Redesigning a nanobody against a predicted ArsR-family repressor

The target, a predicted ArsR-family transcription repressor from Mycoplasmatota: METTKILTILSKEVKLKLLIHLFSCVDNECEVNTFVEIFQEKQANISKHLNDLKKANLVGSRKVSTSVYYYMLDEAKQKYGKLLEEIMNLEALEKLTCKCNLK

The starting binder, a nanobody (VHH): QVQLVESGGGLVQAGGSLRLSCAASGFTVDGTLMWWYRQAPGKEREWVAAIMYSGKNTWYADSVKGRFTISRDNAKNTVYLQMNSLKPEDTAVYYCNVLLYESGRRSRSYWGQGTQVTVSA

Predicted structure:
Amino acid sequence: METTKILTILSKEVKLKLLIHLFSCVDNECEVNTFVEIFQEKQANISKHLNDLKKANLVGSRKVSTSVYYYMLDEAKQKYGKLLEEIMNLEALEKLTCKCNLK
Amino acid sequence: QVQLVESGGGLVQAGGSLRLSCAASGFTVDGTLMWWYRQAPGKEREWVAAIMYSGKNTWYADSVKGRFTISRDNAKNTVYLQMNSLKPEDTAVYYCNVLLYESGRRSRSYWGQGTQVTVSA
């Protein structure tokens, strides 16, 4: 059941927070080091969670030179964008949103 | 194919109001993150407003807060910008924008052709 899979993923706090950041990005992609700064987590832990999200078909990645950038897939945004927005509002997680369109 | 068409611009006196429309095709506006931008002559394009996936969260540039309202009509697949208390400084071409991603591809930024808003003193 696809809904059960997404709820399992969202039950992991780091994965939820990564998705709250990614679903709000104006610019294409976020480099892994950006998440290290925002969430104050080790890079290896962030990368593992992002790879799990890729395997779940929620995010994509793109290499540019030595950097890896991540973005939320359109299908995932269409299916889960409203759900993530409601969770963001309930948990007051607006501070984790990508603010590039606000600057 | 994705297309955005802005309309509703025109000439208005300072203090007046206009409502801009952005008719979308090739995707559904319900459940997307969309923006309005503007570009004045000789200036860089600047963002104006954004509407989040459910439409419950909306964001505005400081220069337009309290005067502009972004909204959408899902049945018409259209996003709106209600502009009240217009100032000459609001004179610009207004664009709507969406950024769409697909697995393994670069994201694509889709822009309309723009609609001119001119505010006279």
């Amino acid at each position: 059941m696809e809904t059960t899979k997404i709820l399992t993923i969202l039950s992991k706090e780091v994965k939820l927070k990564l998705l709250i950041h990614l679903f709000s990005c104006v610019d294409n992609e976020c480099e892994v080091n950006t998440f290290v700064e925002i969430f104050q987590e080790k890079q290896a832990n962030i990368s593992k969670h992002l790879n799990d999200l890729k395997k779940a078909n929620l995010v994509g990645s793109r290499k540019v030179s030595t950097s890896v950038y991540y973005y939320m897939l359109d299908e995932a945004k269409q299916k889960y964008g409203k759900l993530l927005e409601e969770i963001m509002n309930l948990e007051a997680l607006e501070k984790l949103t990508c603010k590039c369109n606000l600057k | 194919q994705v297309q955005l068409v802005e309309s509703g611009g025109g000439l208005v006196q300072a203090g007046g109001s206009l409502r801009l429309s952005c008719a979308a095709s090739g995707f559904t506006v319900d459940g997307t993150l969309m923006w309005w931008y503007r570009q004045a002559p000789g200036k860089e394009r600047e963002w104006v407003a954004a509407i989040m996936y459910s439409g419950k969260n909306t964001w505005y540039a400081d220069s337009v807060k309290g005067r502009f309202t972004i909204s959408r009509d899902n049945a018409k697949n259209t996003v709106y910008l209600q502009m009240n208390s217009l100032k000459p400084e609001d004179t610009a071409v207004y664009y709507c924008n969406v950024l769409l991603y697909e697995s393994g591809r670069r994201s694509r930024s889709y822009w309309g052709q723009g609609t001119q808003v001119t505010v006279s003193a």

The site combines helices and loops. The nanobody's second binding loop, CDR2, lies against target F23 and the helical surface carrying target K82, E85, E86 and N89. CDR1 reaches target S24, V26 and K82, while CDR3 meets target D27, N28, Y71 and D74. The binder's framework residue W47 rests near the target's C-terminus.

Residues are numbered sequentially along each chain, without an antibody numbering scheme, and belong to the binder unless marked as the target's. All structures here are computed models, so every effect on binding is a prediction rather than a measurement. Each trial begins from the best design so far and is compared with it.

Trial 1. D30G and R106I together give a large predicted loss. In the starting design, D30 in CDR1 forms a salt bridge with target K82, whereas R106 in CDR3 has no consistent partner. The variant cannot be placed reliably on the target, so its contacts are unknown. Removal of the salt bridge is a plausible cause, but the effects of the two substitutions cannot be separated. Neither is kept.

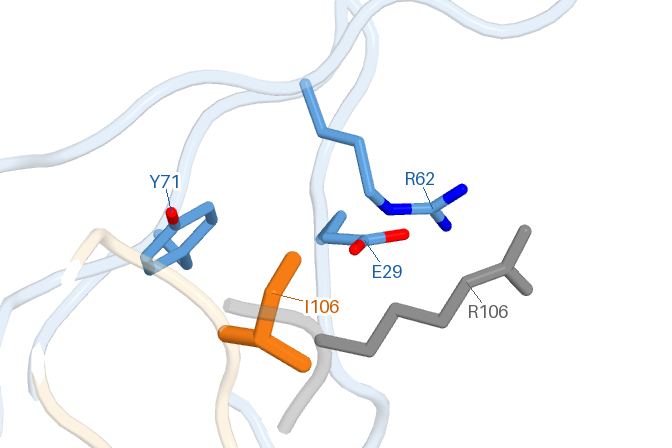
R106I laid onto the earlier design's pose near target E29, R62 and Y71, with the old side chain in gray, the new one in orange and target residues in blue. In every panel, a dashed line is a polar contact in that particular model; only those that persist from model to model count as bonds in the text.

Trial 2. L99T, in CDR3, brings a predicted gain. Leucine lies against target D27, while the smaller threonine makes a hydrogen bond to the backbone of target V26. Exchanging a nonpolar contact with an acidic residue for a polar interaction may suit this loop, and W35 also picks up a contact with target L102. T99 is carried forward.

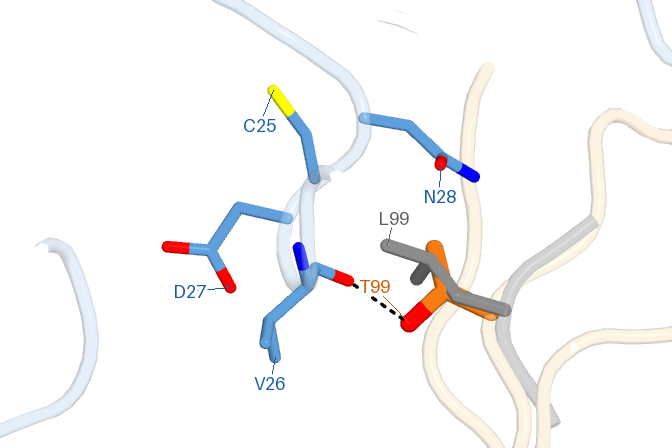
L99T beside target C25, V26, D27 and N28.

Trial 3. S54T, in CDR2, yields a predicted gain. Serine hydrogen-bonds to target E85 through both its backbone and its side chain. Threonine preserves those bonds and also fits against target K82, E85 and E86. Its extra methyl group probably improves the fit to the helix while the hydroxyl keeps its role. T54 joins T99 in the best design so far.

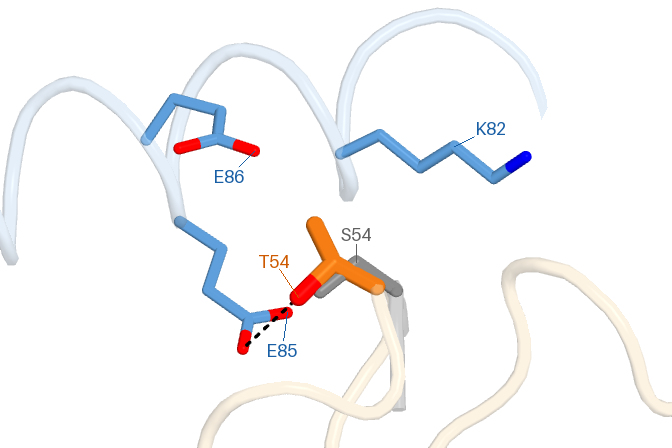
S54T with target K82, E85 and E86.

Trial 4. L33I, T99Y and R106K leave predicted binding about the same. In CDR1, isoleucine contacts target S24 as leucine does. T99, which in the current model only grazes target V26 and K77, becomes a tyrosine resting on target V26. R106 now lies against the like-charged target R62, and lysine makes no consistent contact in its place. The changes may be individually neutral or may cancel; none is kept.

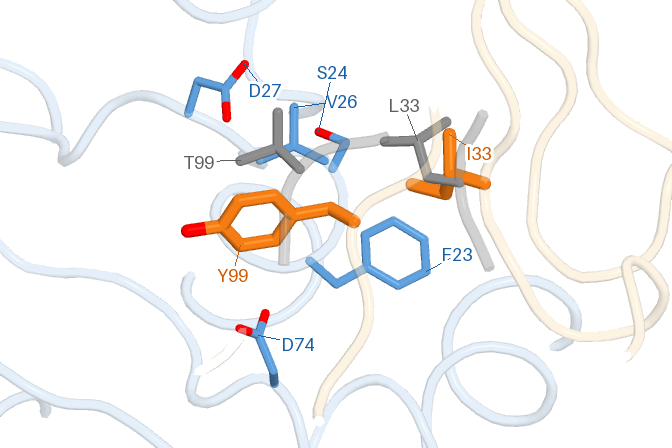
L33I and T99Y with target F23, S24, V26, D27 and D74.

Trial 5. D30Y produces a large predicted loss. Tyrosine is bulky and uncharged, so it cannot replace the salt bridge to target K82, and the variant has no dependable binding arrangement. Because this substitution stands alone, it points to the importance of D30 more directly than trial 1 does. The aspartate stays.

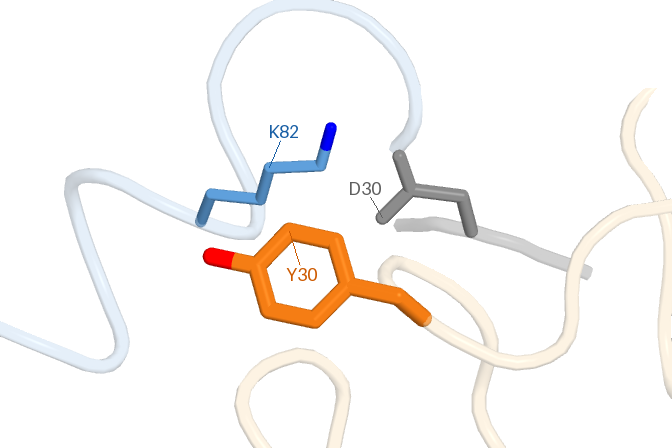
D30Y beside target K82.

Trial 6. T54R results in a large predicted loss. Threonine sits closely against target K82, E85 and E86, but no reliable complex emerges with arginine. Although the nearby glutamates might seem to invite a positive charge, the long side chain probably does not fit, and it lacks the hydroxyl that bonds to target E85. T54 is retained.

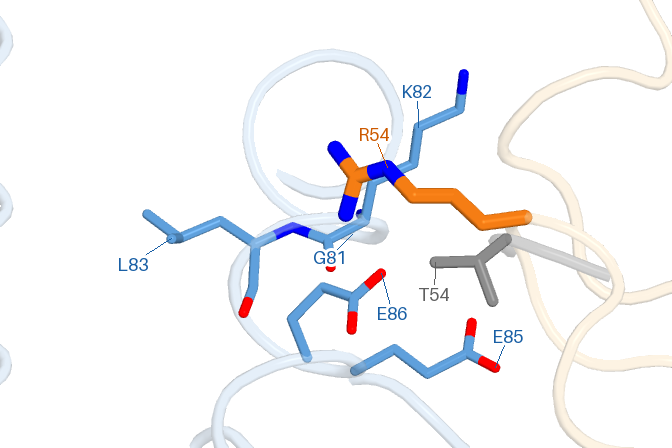
T54R laid onto the earlier design's pose, with target G81, K82, L83, E85 and E86.

Trial 7. With N57Y in CDR2, the predicted loss is large. Asparagine lies against target E85, bonds to it through the binder backbone, and hydrogen-bonds to target N89. The variant's placement is uncertain, but an aromatic ring is unlikely to reproduce the geometry of a compact amide. The substitution is dropped.

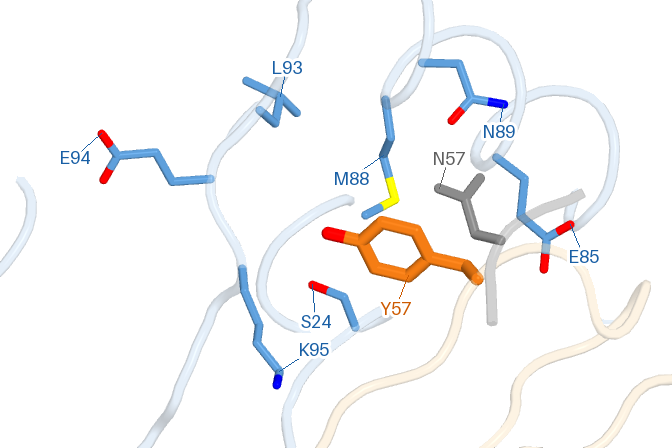
N57Y among target residues including S24, E85, M88 and N89.

Trial 8. Y101G, in CDR3, makes no appreciable predicted difference. Tyrosine contacts target Y71, D74 and K77 and hydrogen-bonds to the backbone of target N28. Glycine has only a hydrogen bond from its own backbone to target D74. Either the ring contributes little overall or the backbone bond compensates, so a well-connected side chain need not be essential. Y101 remains in the best design so far.

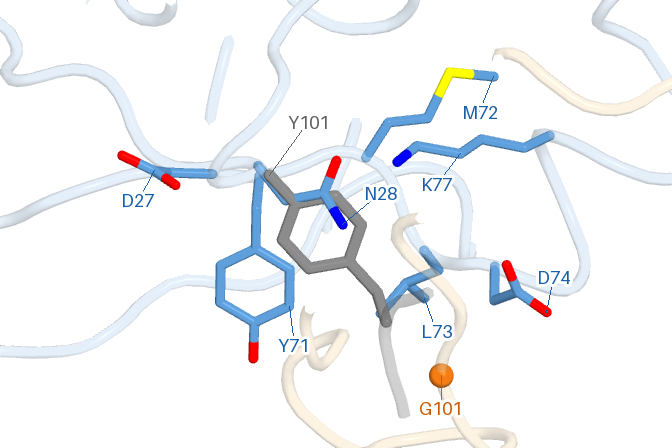
Y101G with target residues including N28, Y71, D74 and K77.

Trial 9. G55A, in CDR2, leads to a predicted loss. Both residues merely brush target E85, so the contacts do not explain the result. Glycine can adopt backbone angles that are unfavorable for alanine, and the loop may need that freedom. G55 stays.

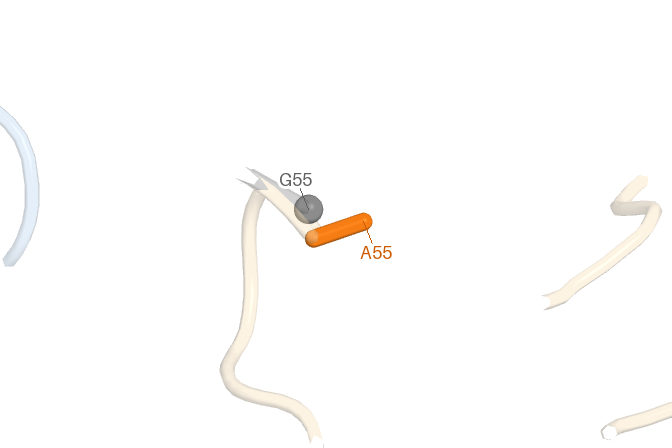
G55A, with no target residue close enough to be drawn.

Trial 10. Y53M gives a predicted loss. This CDR2 tyrosine nestles against target F23, K77, G81 and K82, and its hydroxyl bonds to the backbone of target F23. Methionine keeps most of the packing and the binder backbone's bond to target E85, but loses the hydroxyl bond and the contact with target K77. Those interactions appear to matter, and tyrosine is retained.

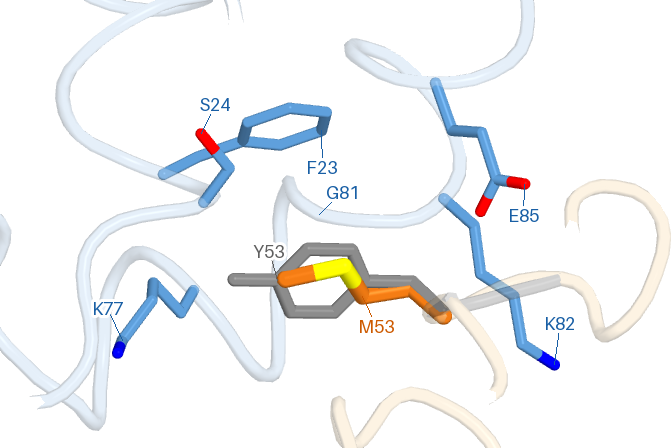
Y53M with target F23, S24, K77, G81, K82 and E85.

Trial 11. S107I, in CDR3, causes a large predicted loss. Serine has only a glancing contact with target E29, and the variant cannot be positioned with confidence, so the contacts offer little explanation. A branched hydrophobic side chain might crowd the target's acidic loop or reshape CDR3. It is not adopted.

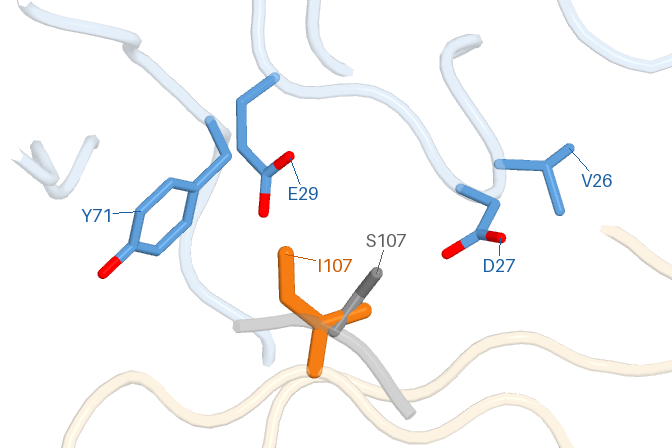
S107I laid onto the earlier design's pose, near target V26, D27, E29 and Y71.

Trial 12. Combining D30V with N97I brings a large predicted loss. Valine removes the charge that pairs with target K82, while isoleucine replaces an asparagine at the base of CDR3 that just reaches target V26. No reliable complex results. The outcome agrees with the other D30 substitutions, although N97I may contribute. Both are discarded.

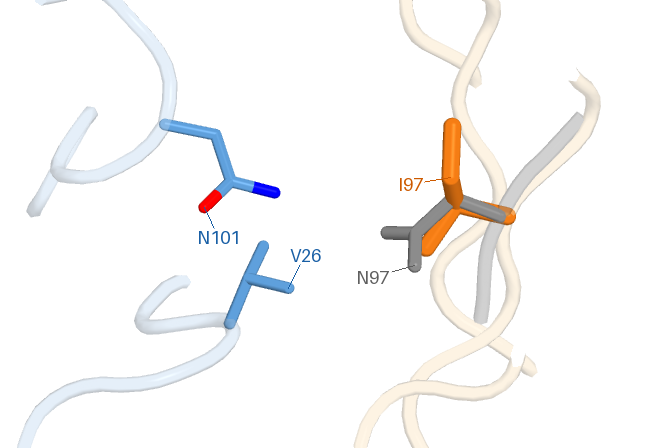
N97I laid onto the earlier design's pose, with target V26 and N101.

Trial 13. For R105L, in CDR3, the outcome is a large predicted loss. Arginine only skims target Y71 in the current model, yet the leucine variant has no trustworthy placement. So light a contact does not account for the result; the loop may prefer a polar residue here. R105 stays.

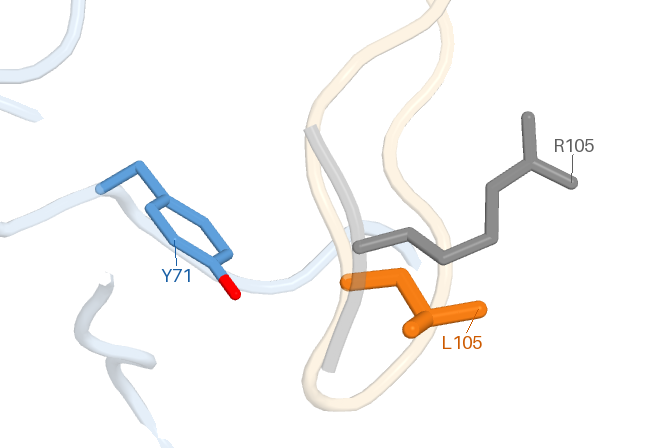
R105L laid onto the earlier design's pose, beside target Y71.

Trial 14. Y101E and R106K together produce a predicted gain. Glutamate gives up tyrosine's contacts with target N28 and K77 and lies along target Y71, L73 and D74. Its backbone bonds to target D74 and its side chain to that residue's backbone, which may offset their neighboring negative charges. Lysine still touches target R62, without arginine's close approach of like charges. Elsewhere, T54 loses contact with target E86, and W59 with target T97. Either substitution could be responsible for the gain, and both are carried forward.

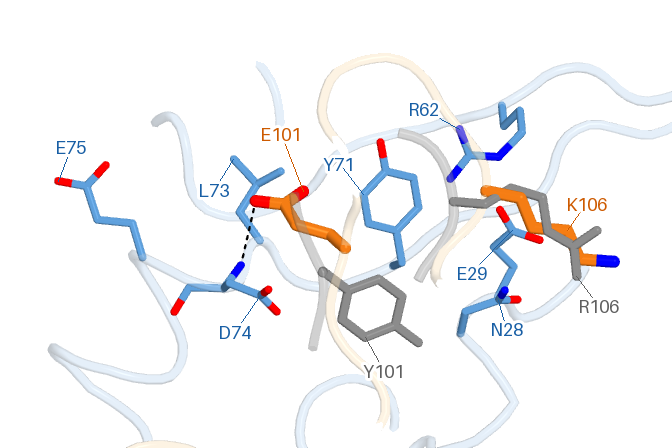
Y101E and R106K with target residues including N28, R62, Y71, L73 and D74.

Trial 15. W35M, Y53S and S107T jointly give a large predicted loss. Beforehand, W35 in CDR1 rests on target V26 and N101, Y53 spans target F23 and the helical surface around target G81, and S107 touches target N28. The variant's contacts cannot be assigned. Removing two aromatic rings probably costs considerable packing, though no single substitution can be blamed. None is kept.

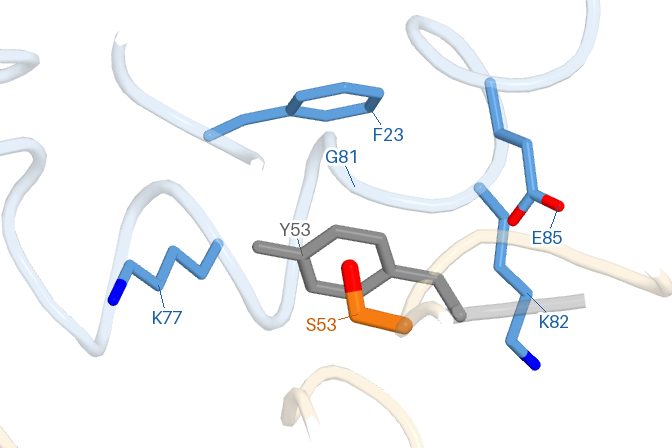
Y53S laid onto the earlier design's pose, with target F23, K77, G81, K82 and E85.

Trial 16. W35H, L100N and R105M lead to a large predicted loss. Histidine offers less surface than the tryptophan covering target V26 and N101. In CDR3, L100 is only marginally in contact with target D74, and R105 now bonds through its backbone to target R62. With three changes and no dependable model of the complex, the cause remains open. The best design so far is unchanged.

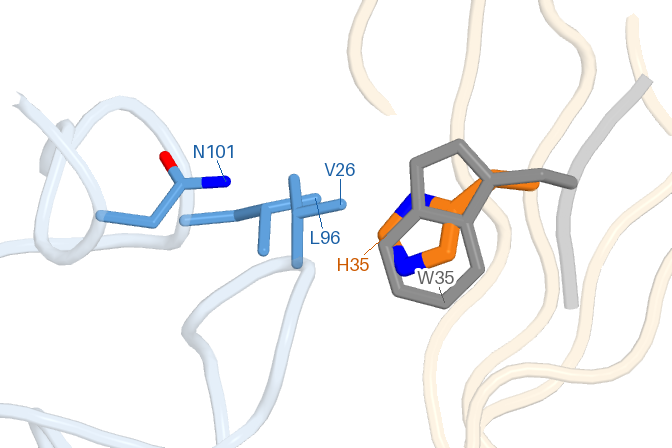
W35H near target V26, L96 and N101.

Trial 17. T54L incurs a large predicted loss. Leucine contacts target K82, E85 and E86 and keeps the backbone hydrogen bond to target E85, but cannot make the side-chain bond. Its neighbors also suffer: M52 loses its packing with target E85, K56 its packing with target E86, and N57 a hydrogen bond to target E85. W59 regains target T97, evidently without compensating. Taken with serine, threonine and arginine, this suggests that position 54 needs a small side chain bearing a hydroxyl. Threonine stays.

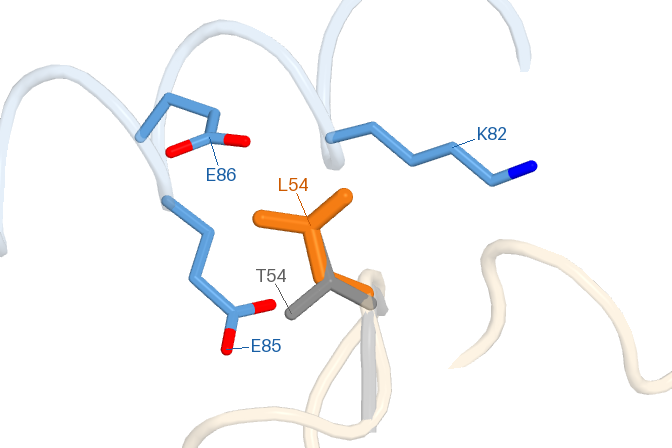
T54L with target K82, E85 and E86.

Trial 18. K56R, T99Y and E101R together yield a predicted gain. R56 preserves lysine's salt bridge to target E86, and Y99 extends threonine's contact with target V26 to target D27. R101 keeps the contact with target Y71 and its own backbone bond to target D74. It also ends the repulsion with that aspartate and forms a salt bridge with target E29, although it approaches the positive target R62. Elsewhere, W47 meets target K103, the G104 backbone bonds to target Y71, and S107 bonds to the backbone of target V26. Better charge pairing and a closer CDR3 fit are plausible reasons, but no substitution is tested alone. All three are carried forward.

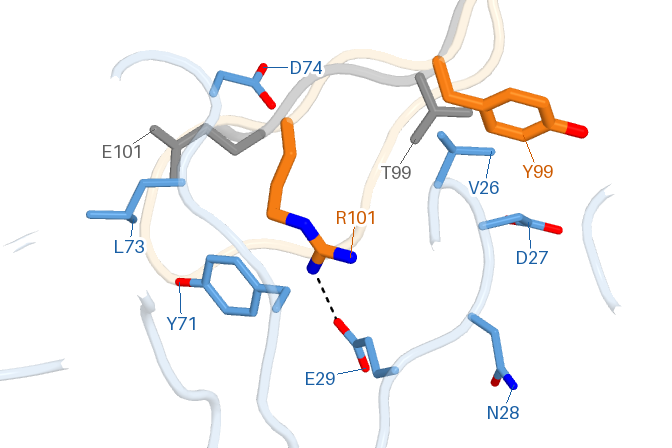
E101R and T99Y with target residues including V26, D27, E29, Y71 and D74.

Trial 19. R105H leaves predicted binding essentially unchanged. Both side chains make only faint contact with target E29, R62 and Y71. Since histidine is tolerated and leucine, in an earlier background, is not, polarity may matter more here than a full positive charge. Arginine is retained.

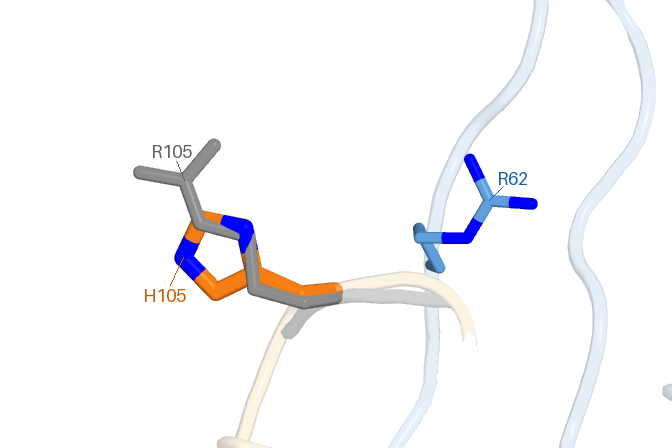
R105H beside target R62.

The best design overall comes from trial 18. It differs from the start by S54T, K56R, L99Y, Y101R and R106K, which together give a large predicted gain and a confidently modeled interface.

Its sequence: QVQLVESGGGLVQAGGSLRLSCAASGFTVDGTLMWWYRQAPGKEREWVAAIMYTGRNTWYADSVKGRFTISRDNAKNTVYLQMNSLKPEDTAVYYCNVYLRESGRKSRSYWGQGTQVTVSA

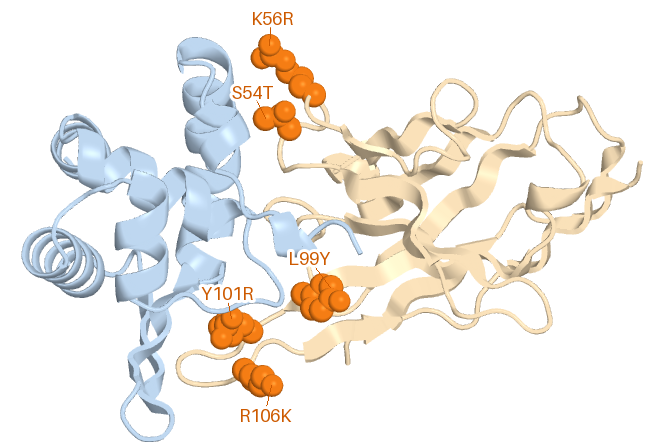
The whole final complex, with the target in pale blue, the binder in pale orange and the side chains that differ from the start as orange spheres.

Against this target, the predictions favor a closely fitted CDR2 centered on target E85, which receives hydrogen bonds from the binder backbone at positions 53, 54 and 57. Position 53 suits tyrosine, whose ring packs while its hydroxyl reaches the backbone of target F23. Position 54 suits a small hydroxyl-bearing residue, preferably threonine, with glycine at 55 and asparagine at 57. Complementary charges flank this core: aspartate at 30 pairs with target K82, and lysine or arginine at 56 with target E86. M52 and W35 supply nonpolar contacts around target F23 and V26, although neither is tested alone.

In CDR3, the predictions allow more variety at positions 99 and 101. The favored combination places tyrosine at 99 against target V26 and D27 and arginine at 101 beside target E29, with a polar residue at 105, lysine at 106 and serine at 107. The changes to avoid are loss of the acid at 30, bulky residues at 54 or 57, replacement of Y53 or G55, and aliphatic side chains at 105 or 107, even where the modeled contacts look slight.